# Minibinder variants against a DUF6984 domain-containing protein

The target was a DUF6984 domain-containing protein from the Rhizobium/Agrobacterium group.

Target sequence: MTVIWRELTAAERQIIQRLVRHASHGNIPATWDSEHYRAAEIDAFGSIRLRPRDKADLAAGAAARPVASAYFDDKEKPDPYGPLVDIILFEAAGVLCELQICRSDGGAILREIEADGIFLITCYEQHG

Starting binder: MSEEERDQKIANILDNIKYLFGPAVNMDPAVRALVRFKDEDVEELYRIVNDPALLSRGGVASFMEKVEEKYKDDPYFQVLYAQVKEAAQ

The predicted pose of the binder on its target:
Amino acid sequence: MTVIWRELTAAERQIIQRLVRHASHGNIPATWDSEHYRAAEIDAFGSIRLRPRDKADLAAGAAARPVASAYFDDKEKPDPYGPLVDIILFEAAGVLCELQICRSDGGAILREIEADGIFLITCYEQHG
Amino acid sequence: MSEEERDQKIANILDNIKYLFGPAVNMDPAVRALVRFKDEDVEELYRIVNDPALLSRGGVASFMEKVEEKYKDDPYFQVLYAQVKEAAQ
Repeated sequence: MTVIWRELTAAERQIIQRLVRHASHGNIPATWDSEHYRAAEIDAFGSIRLRPRDKADLAAGAAARPVASAYFDDKEKPDPYGPLVDIILFEAAGVLCELQICRSDGGAILREIEADGIFLITCYEQHG
Repeated sequence: MSEEERDQKIANILDNIKYLFGPAVNMDPAVRALVRFKDEDVEELYRIVNDPALLSRGGVASFMEKVEEKYKDDPYFQVLYAQVKEAAQ
């Protein structure tokens, strides 16, 4: 299957923007500006691979690491026992490379992920 | 406490709960419970799990017992507490 690189959706851009704002403590580096990225879909859950629009993937061979994560509750009425959707943004060598989306039970996500609904946004400091 | 500082402390607490309890505590209910804590309870549990003298299943269970009345009508807290209490016996 040929990889198709497309523009980010508004929802994808907003999710990434919230994550990088948190991870950069409000001082988003130019290399994390979501406007510089295109997306390729990699699964049925909404995970995307990210690549700068004007460059070949310079992170080839570099190990990915998480930048920030969040949760999303995909049920209209929260279920205390129910699984959550995990959202993790990755970078490699300073360049965003993947937005991973997975429900903790591996099940189908029941509603569209909304950037305003993600919560517990945390960052992954490296050698801080 | 800022939203970012609160979230980082909650994430740290969750990591320590996962370390202490492993599969005995389901992390989805734990996330749901902790995001609803009052800031003062986040602060206190954060101190407990980051103090080597207090970091234990019993330390976490004792804290939850101490605040149980505050959260008695919180179904998210009750799910987490039931798991912690069972695992700490």

None of these binders was made or assayed; all structures and binding effects are computed predictions.

## 1. D7->P, L14->E, D28->N, P29->E

In the starting binder, the first baseline, D7 and L14 in helix 1 met target L120, with D7 also hydrogen-bonding to the target's I121 backbone. In helix 2, D28 touched target P83 and S104, and P29 grazed target P80 and Y81. Together, the substitutions strongly disfavored predicted binding. No reliable pose emerged; proline may have distorted helix 1, though the cause was not isolated.

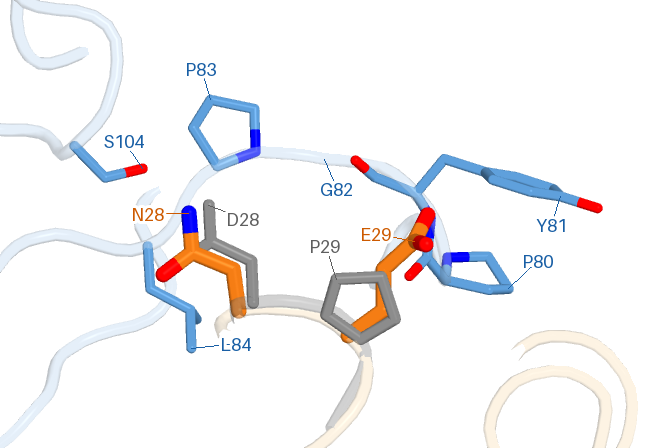
D28->N and P29->E on the baseline pose near target P80–L84 and S104, with old side chains gray, new ones orange and target residues blue. Each close-up shows one of several predicted models, with close polar atoms joined by dashes; the text follows the consensus of the predictions, so the two can differ.

## 2. E4->N, V31->Q

Binder E4, in helix 1, contacted target H22 and H25, while V31, in helix 2, lay against target Y71, L84 and F119. It seemed that these substitutions left predicted affinity far lower. The variant had no dependable placement, plausibly because a polar amide suited that hydrophobic patch poorly.

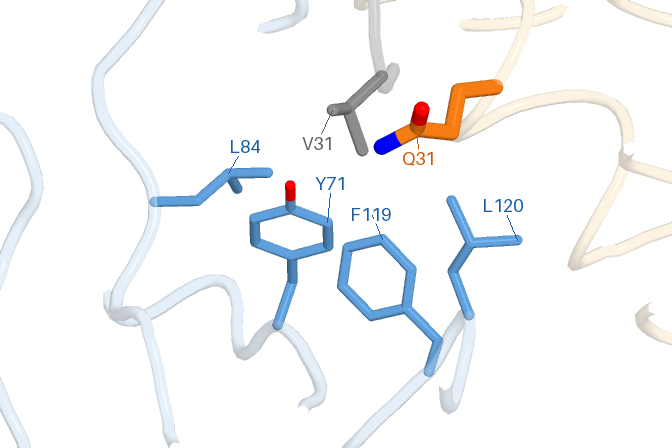
V31->Q beside target Y71, L84, F119 and L120.

## 3. V31->I, L55->N, P75->E, Q83->M

Binder V31 sat on that same patch, and P75, in helix 5, brushed target P80. Neither loop residue L55 nor Q83, in helix 5, had a lasting contact. This combination strengthened predicted binding and became the baseline. I31 kept valine's partners, while the binder's E75 and V79 settled against target P80. Fuller nonpolar packing may have helped, but no single substitution could be credited.

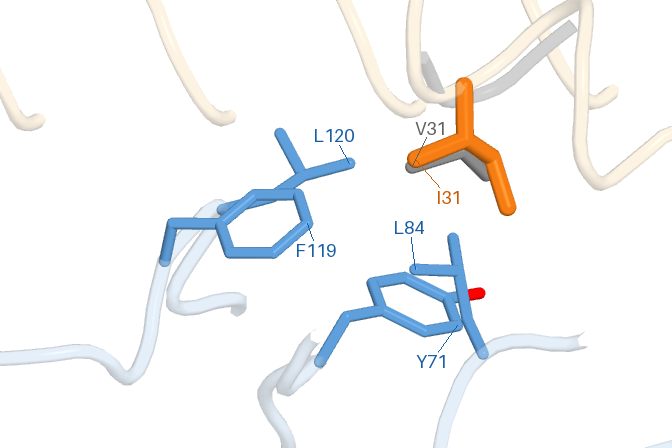
V31->I among target Y71, L84, F119 and L120.

## 4. E3->Q, P29->A

Binder E3, in helix 1, only skimmed target R18, and P29 now rested on target Y81. When the binder took on both substitutions, the result was an improvement in predicted binding, and both were carried forward. Q3 made no persistent contact and A29 only grazed target P80, but binder M83 now reached target Y81. Removing the proline perhaps let the helices settle differently.

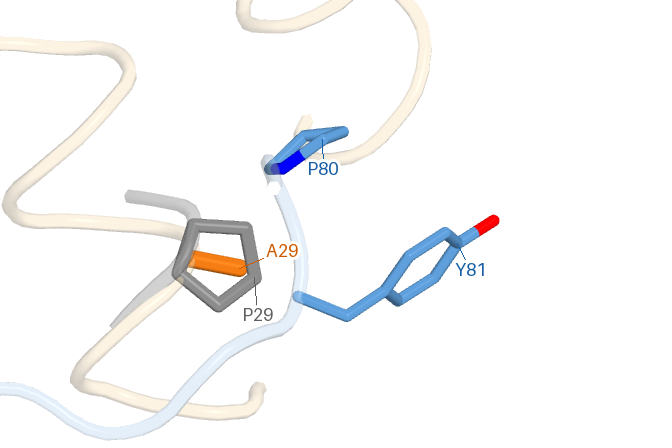
P29->A next to target P80 and Y81.

## 5. N26->F, R32->H, V35->Y, E75->A

Binder loop residue N26 grazed target Y81, V35 in helix 2 covered target F119 and L120, and E75 lay on target P80. R32, also in helix 2, formed a salt bridge with target D73 and hydrogen bonds to the backbone of target D79, G82 and P83. Once these substitutions were introduced, the modelled interaction weakened sharply, and the baseline stood. F26 packed against Y81 and Y35 kept valine's partners, but A75 scarcely reached P80, and H32 lost the salt bridge and the P83 bond. Those losses probably outweighed the added aromatic contact.

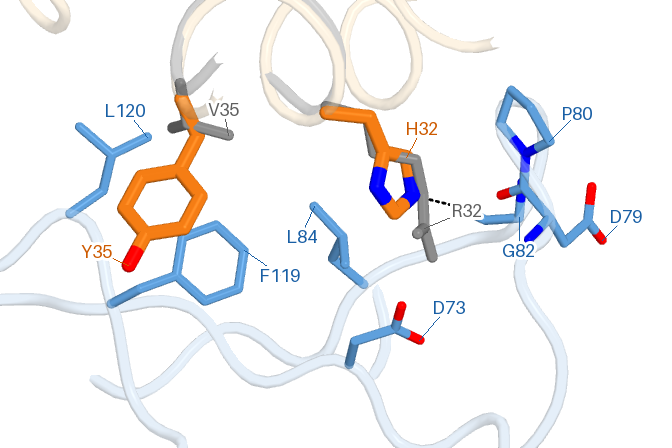
R32->H and V35->Y near target D73, P80, L84, F119 and L120.

## 6. Q3->E, Q8->E

In binder helix 1, Q3 made no stable contact, whereas Q8 touched target T122 and hydrogen-bonded to the target's C123 backbone. The predicted effect was unfavorable for binding, so neither substitution was kept. E3 formed a salt bridge with target R18, but E8 lost glutamine's contacts. Glutamate cannot donate a hydrogen bond as glutamine does, which may explain the cost.

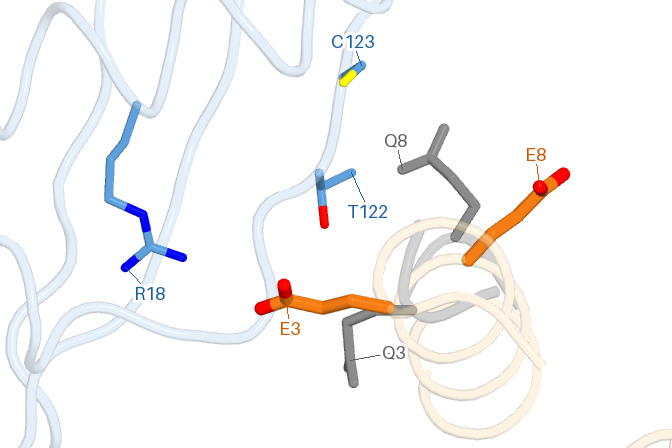
Q8->E and Q3->E with target R18, T122 and C123.

## 7. R32->E, V35->T

Binder R32 engaged target D73 and the D79–L84 loop, while V35 covered target F119 and L120. The two substitutions heavily disfavored binding in the model. E32 placed a negative charge near D73 and retained only its packing on L84, and T35 touched just F119. Charge repulsion was the likeliest culprit, perhaps compounded by a more polar residue 35.

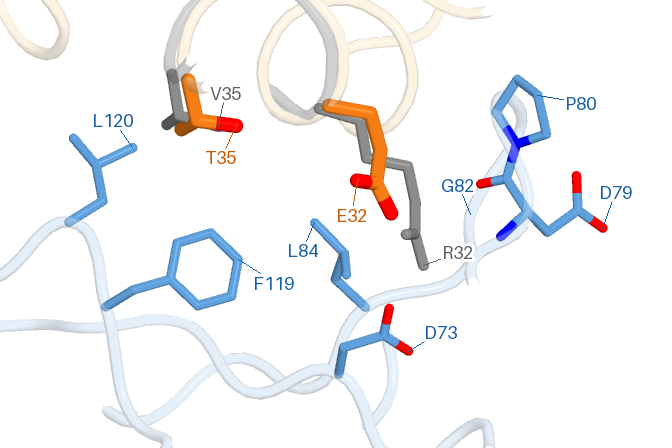
R32->E and V35->T facing target D73, L84, F119 and L120.

## 8. R32->K, V35->L

The same binder residues, on the target's D73 and F119 regions, were replaced conservatively. It appeared that this left predicted affinity much lower. K32 kept the salt bridge and the D79 backbone bond but lost those to G82 and P83. L35 missed target L120, and binder I31 came off target F119. Evidently positive charge and hydrophobicity were not enough; side-chain shape probably mattered at one or both positions.

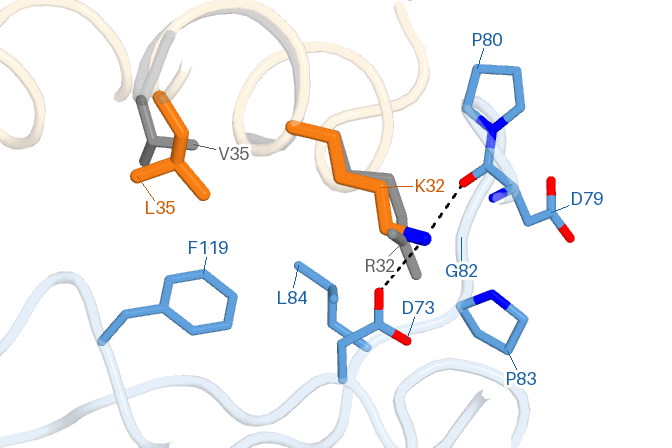
R32->K and V35->L near target D73, D79, G82, P83 and F119.

## 9. I10->E, E75->D

Binder I10, in helix 1, leaned on target L120, and E75 on target P80. This pair weakened predicted binding and was set aside. E10 still met L120, but brought a carboxylate to a nonpolar side chain, while the shorter D75 hardly reached P80. Either could have been responsible.

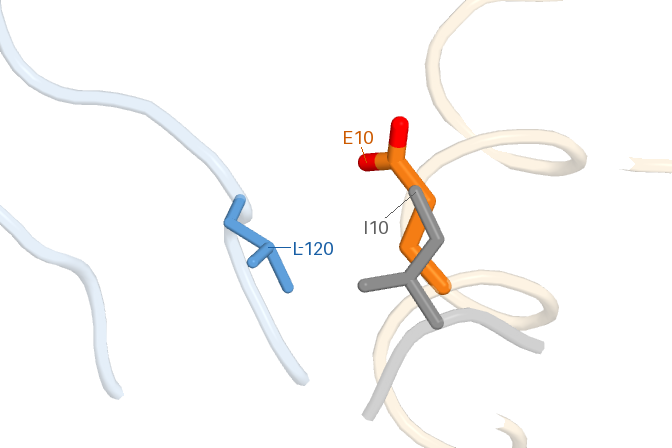
I10->E against target L120.

## 10. D7->V, R32->L

Binder D7 touched target L120 and the I121 backbone, and R32 held its polar network around target D73. With both substitutions, the result was essentially no change in predicted binding, and the baseline stayed. V7 and L32 gave up the polar bonds, yet V7 still packed on L120 and L32 on target P80 and L84. Binder N26 also gained a hydrogen bond to the target's Y81 backbone. Nonpolar packing apparently compensated, so arginine was not indispensable.

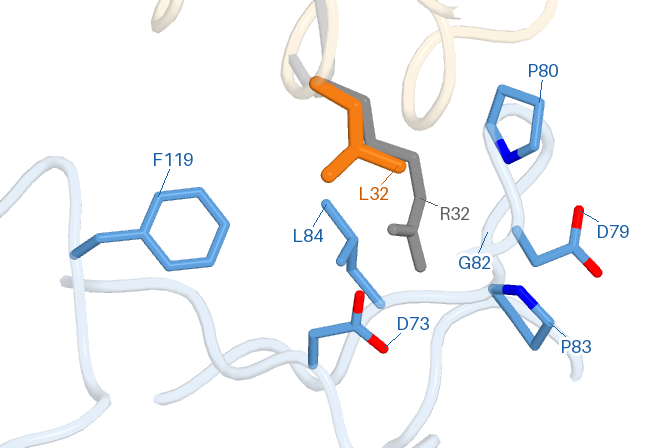
L32 replacing R32 beside target D73, P80 and L84.

## 11. D7->L, V35->M

Binder D7 and V35 both touched target L120, with D7 also bonded to target I121 and V35 lying on target F119. Once both were substituted, the predicted interaction weakened drastically. No trustworthy complex was obtained. The longer side chains may have crowded the surface around L120.

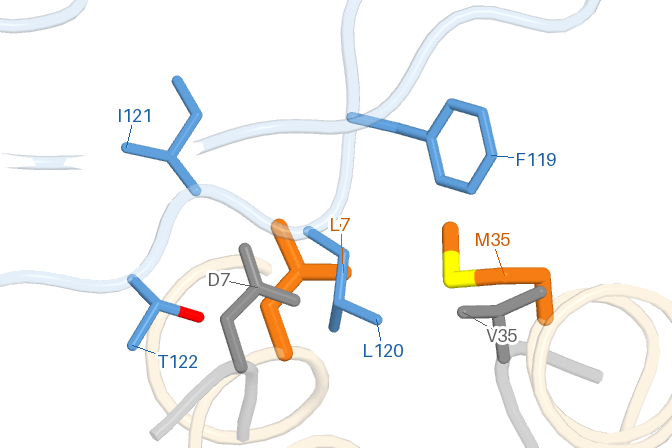
V35->M and D7->L around target F119, L120, I121 and T122.

## 12. I31->Y, E75->M, Y76->V, V79->Y

Binder I31 occupied the target's Y71, L84 and F119 patch. In helix 5, E75, Y76 and V79 all met target P80, and V79 also touched target Y81. The computed effect was highly unfavorable for binding. The pose became uncertain, leaving only a guess: the new tyrosines were too bulky, or V76 too small to cover P80.

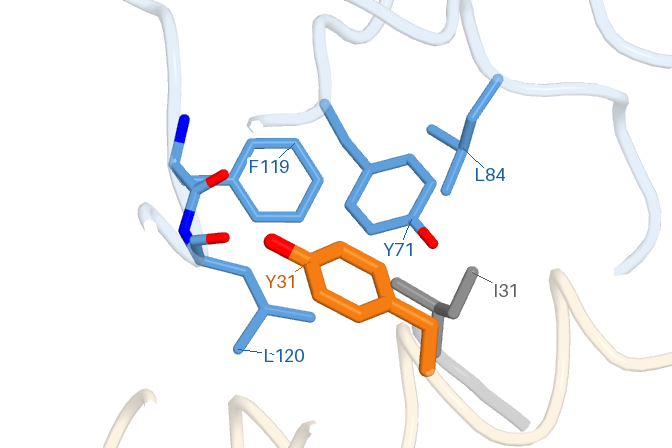
I31->Y laid onto the baseline pose among target Y71, L84, F119 and L120.

## 13. D7->L, A29->I

Binder D7 bonded to the target's I121 backbone and touched L120, while A29 lightly contacted target P80. These substitutions greatly disfavored predicted binding. There was no convincing pose to inspect. L7 had now appeared in two such variants, which cast suspicion on it, although I29 might also have crowded the target loop.

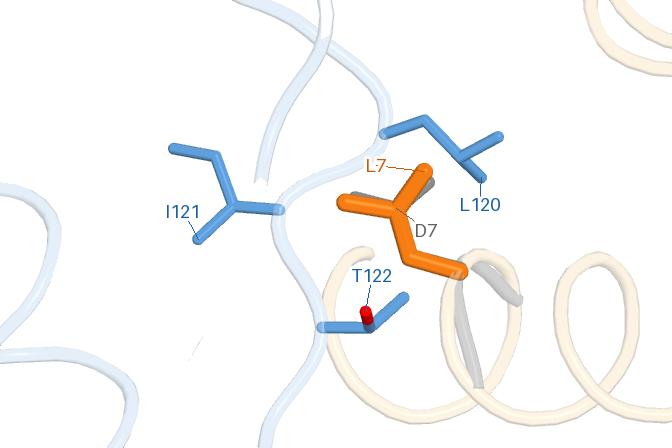
D7->L on the baseline pose near target L120, I121 and T122.

## 14. Q3->E, D28->A

Binder Q3 had no regular partner, whereas D28 touched target P83 and hydrogen-bonded to target S104 and the L84 backbone. The substitutions seemed to leave predicted affinity higher, making this the new baseline. E3 formed a salt bridge with target R18 and a hydrogen bond with target H22. A28 packed on L84, while binder A29 gained a backbone-to-backbone hydrogen bond with target P80 and joined binder N26 against target Y81. Binder Q8 lost its bond to target C123. Since E3 had also featured in the weaker variant 6, a closer approach allowed by alanine was an attractive, though unproven, explanation.

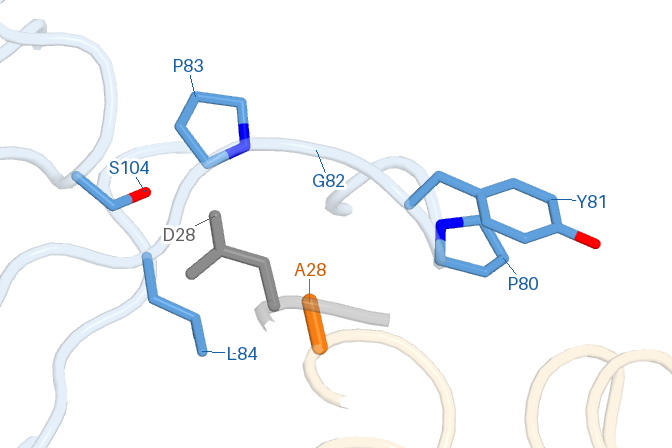
D28->A beside target P80–L84 and S104.

## 15. D7->V, R32->A

Binder D7 still met target L120 and I121, and R32 engaged target D73 and the P78–L84 loop. This pairing severely weakened predicted binding, and no credible pose remained. V7 had been tolerated alongside L32, albeit on an earlier baseline. That suggested position 32 needed enough bulk to pack against the loop, which alanine lacked.

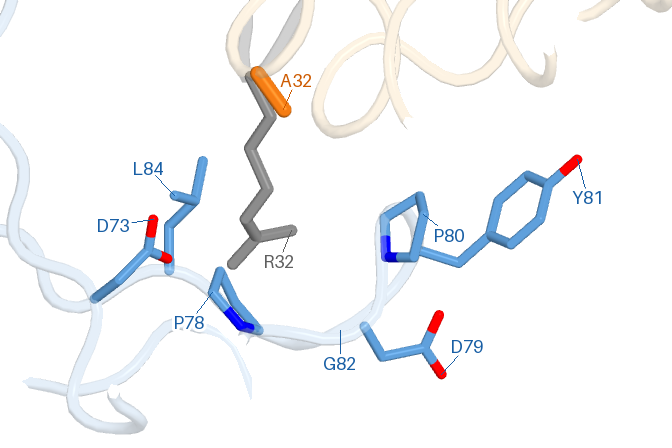
R32->A laid onto the baseline pose near target D73, P78, P80 and L84.

## 16. E4->L, V35->Y

Binder E4 lay against target H22 and H25, and V35 against target F119. When the binder took on these substitutions, the result was a reduction in predicted binding, so they were dropped. Both new residues kept their predecessors' partners; binder I31 regained target F119, while A29 lost target Y81. These contacts did not clearly explain the decline.

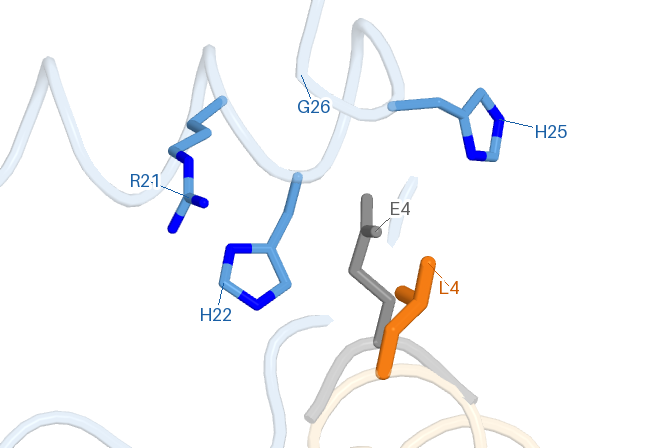
E4->L near target R21, H22, H25 and G26.

## 17. E4->K, A29->F

Binder E4 touched target H22 and H25, while A29 nestled against target P80 and Y81, backbone-bonded to P80. Once the substitutions were introduced, the computed interaction became far weaker. K4 hydrogen-bonded to H25 and the H22 backbone, but F29 lost the P80 bond despite retaining its packing. The ring may have held the backbones apart, and lysine may have been unwelcome near target R21.

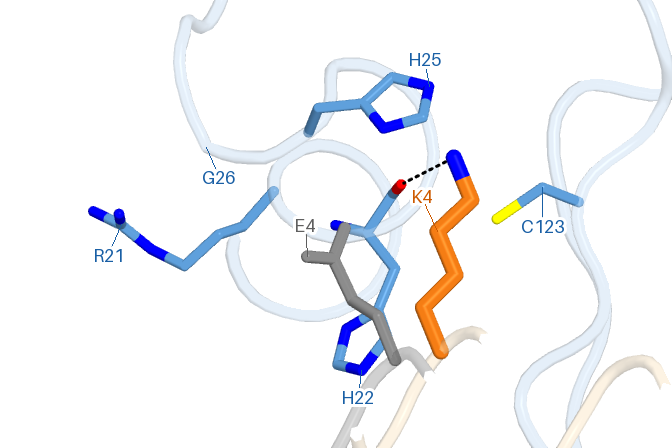
E4->K beside target R21, H22, H25 and C123.

## 18. E4->N, D7->I, L14->A, V35->A

Binder E4 met target H22 and H25, D7 met target L120 and I121, L14 grazed L120, and V35 rested on target F119. The predicted effect was very unfavorable for binding. The binder could not be placed with confidence. Disturbing helix 1 while trimming hydrophobic side chains probably removed too much support at once.

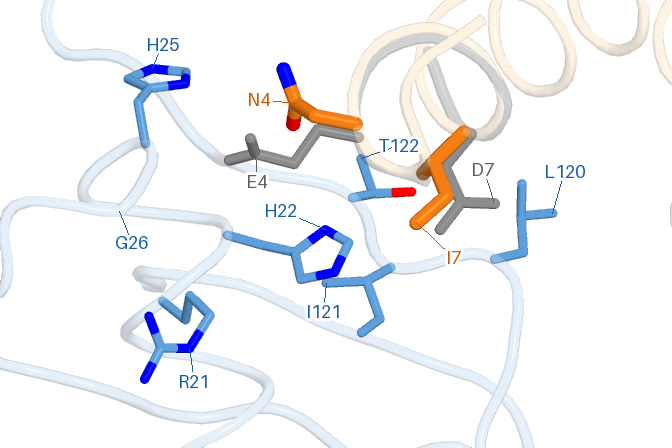
D7->I and E4->N on the baseline pose near target H22, H25, L120 and I121.

## 19. Q8->A, E75->R

Binder Q8 no longer had a consistent contact, and E75 lay on target P80. The substitutions had a roughly neutral influence on predicted binding and were not adopted. A8 made no contact either, and R75 still packed on P80. Tolerance of the charge reversal suggested that reach mattered more than charge there.

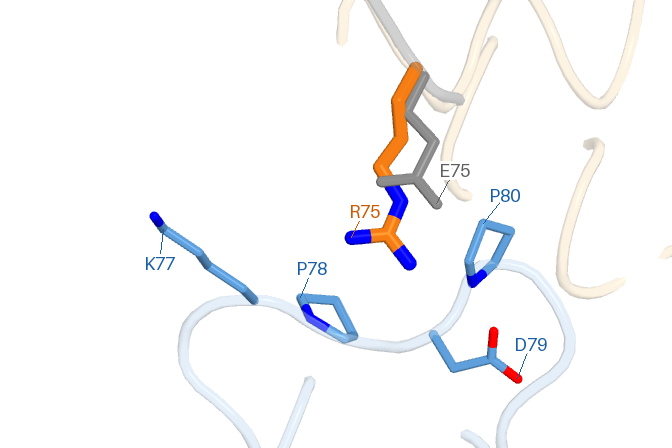
E75->R near target K77, P78, D79 and P80.

## What the target wants from a binder

The best design was variant 14, predicted to bind far better than the start, with a confidently modelled interface. It carried D28->A, P29->A, V31->I, L55->N, P75->E and Q83->M.

Final binder: MSEEERDQKIANILDNIKYLFGPAVNMAAAIRALVRFKDEDVEELYRIVNDPALNSRGGVASFMEKVEEKYKDDEYFQVLYAMVKEAAQ

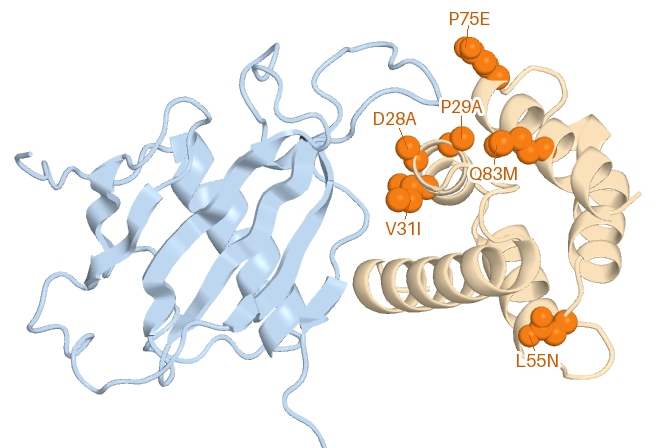
The final complex, with the target pale blue, the binder pale orange and side chains differing from the start as orange spheres.

Substitutions always came in groups, so these preferences are inferences. The predictions favored a close fit of binder helix 2 against the target's P78–L84 loop: alanines at 28 and 29, isoleucine at 31 against target Y71 and L84, and valine at 35 on target F119. Binder position 32 was best served by arginine, which reached target D73 and the loop backbone, although leucine was tolerated alongside V7.

On either side, the predictions favored acidic binder residues at 3 and 4 by target R18, H22 and H25, with D7 and a hydrophobic I10 at target L120. In helix 5, they favored a long side chain at 75, with Y76, V79 and M83 covering target P80 and Y81.

The changes to avoid, judging by the variants predicted to bind worse, were bulk at binder position 29, glutamine or tyrosine at 31, and alanine, glutamate, histidine or lysine at 32. Proline, leucine or isoleucine at 7 and every tried replacement of E4 or V35 also appeared only in weaker variants.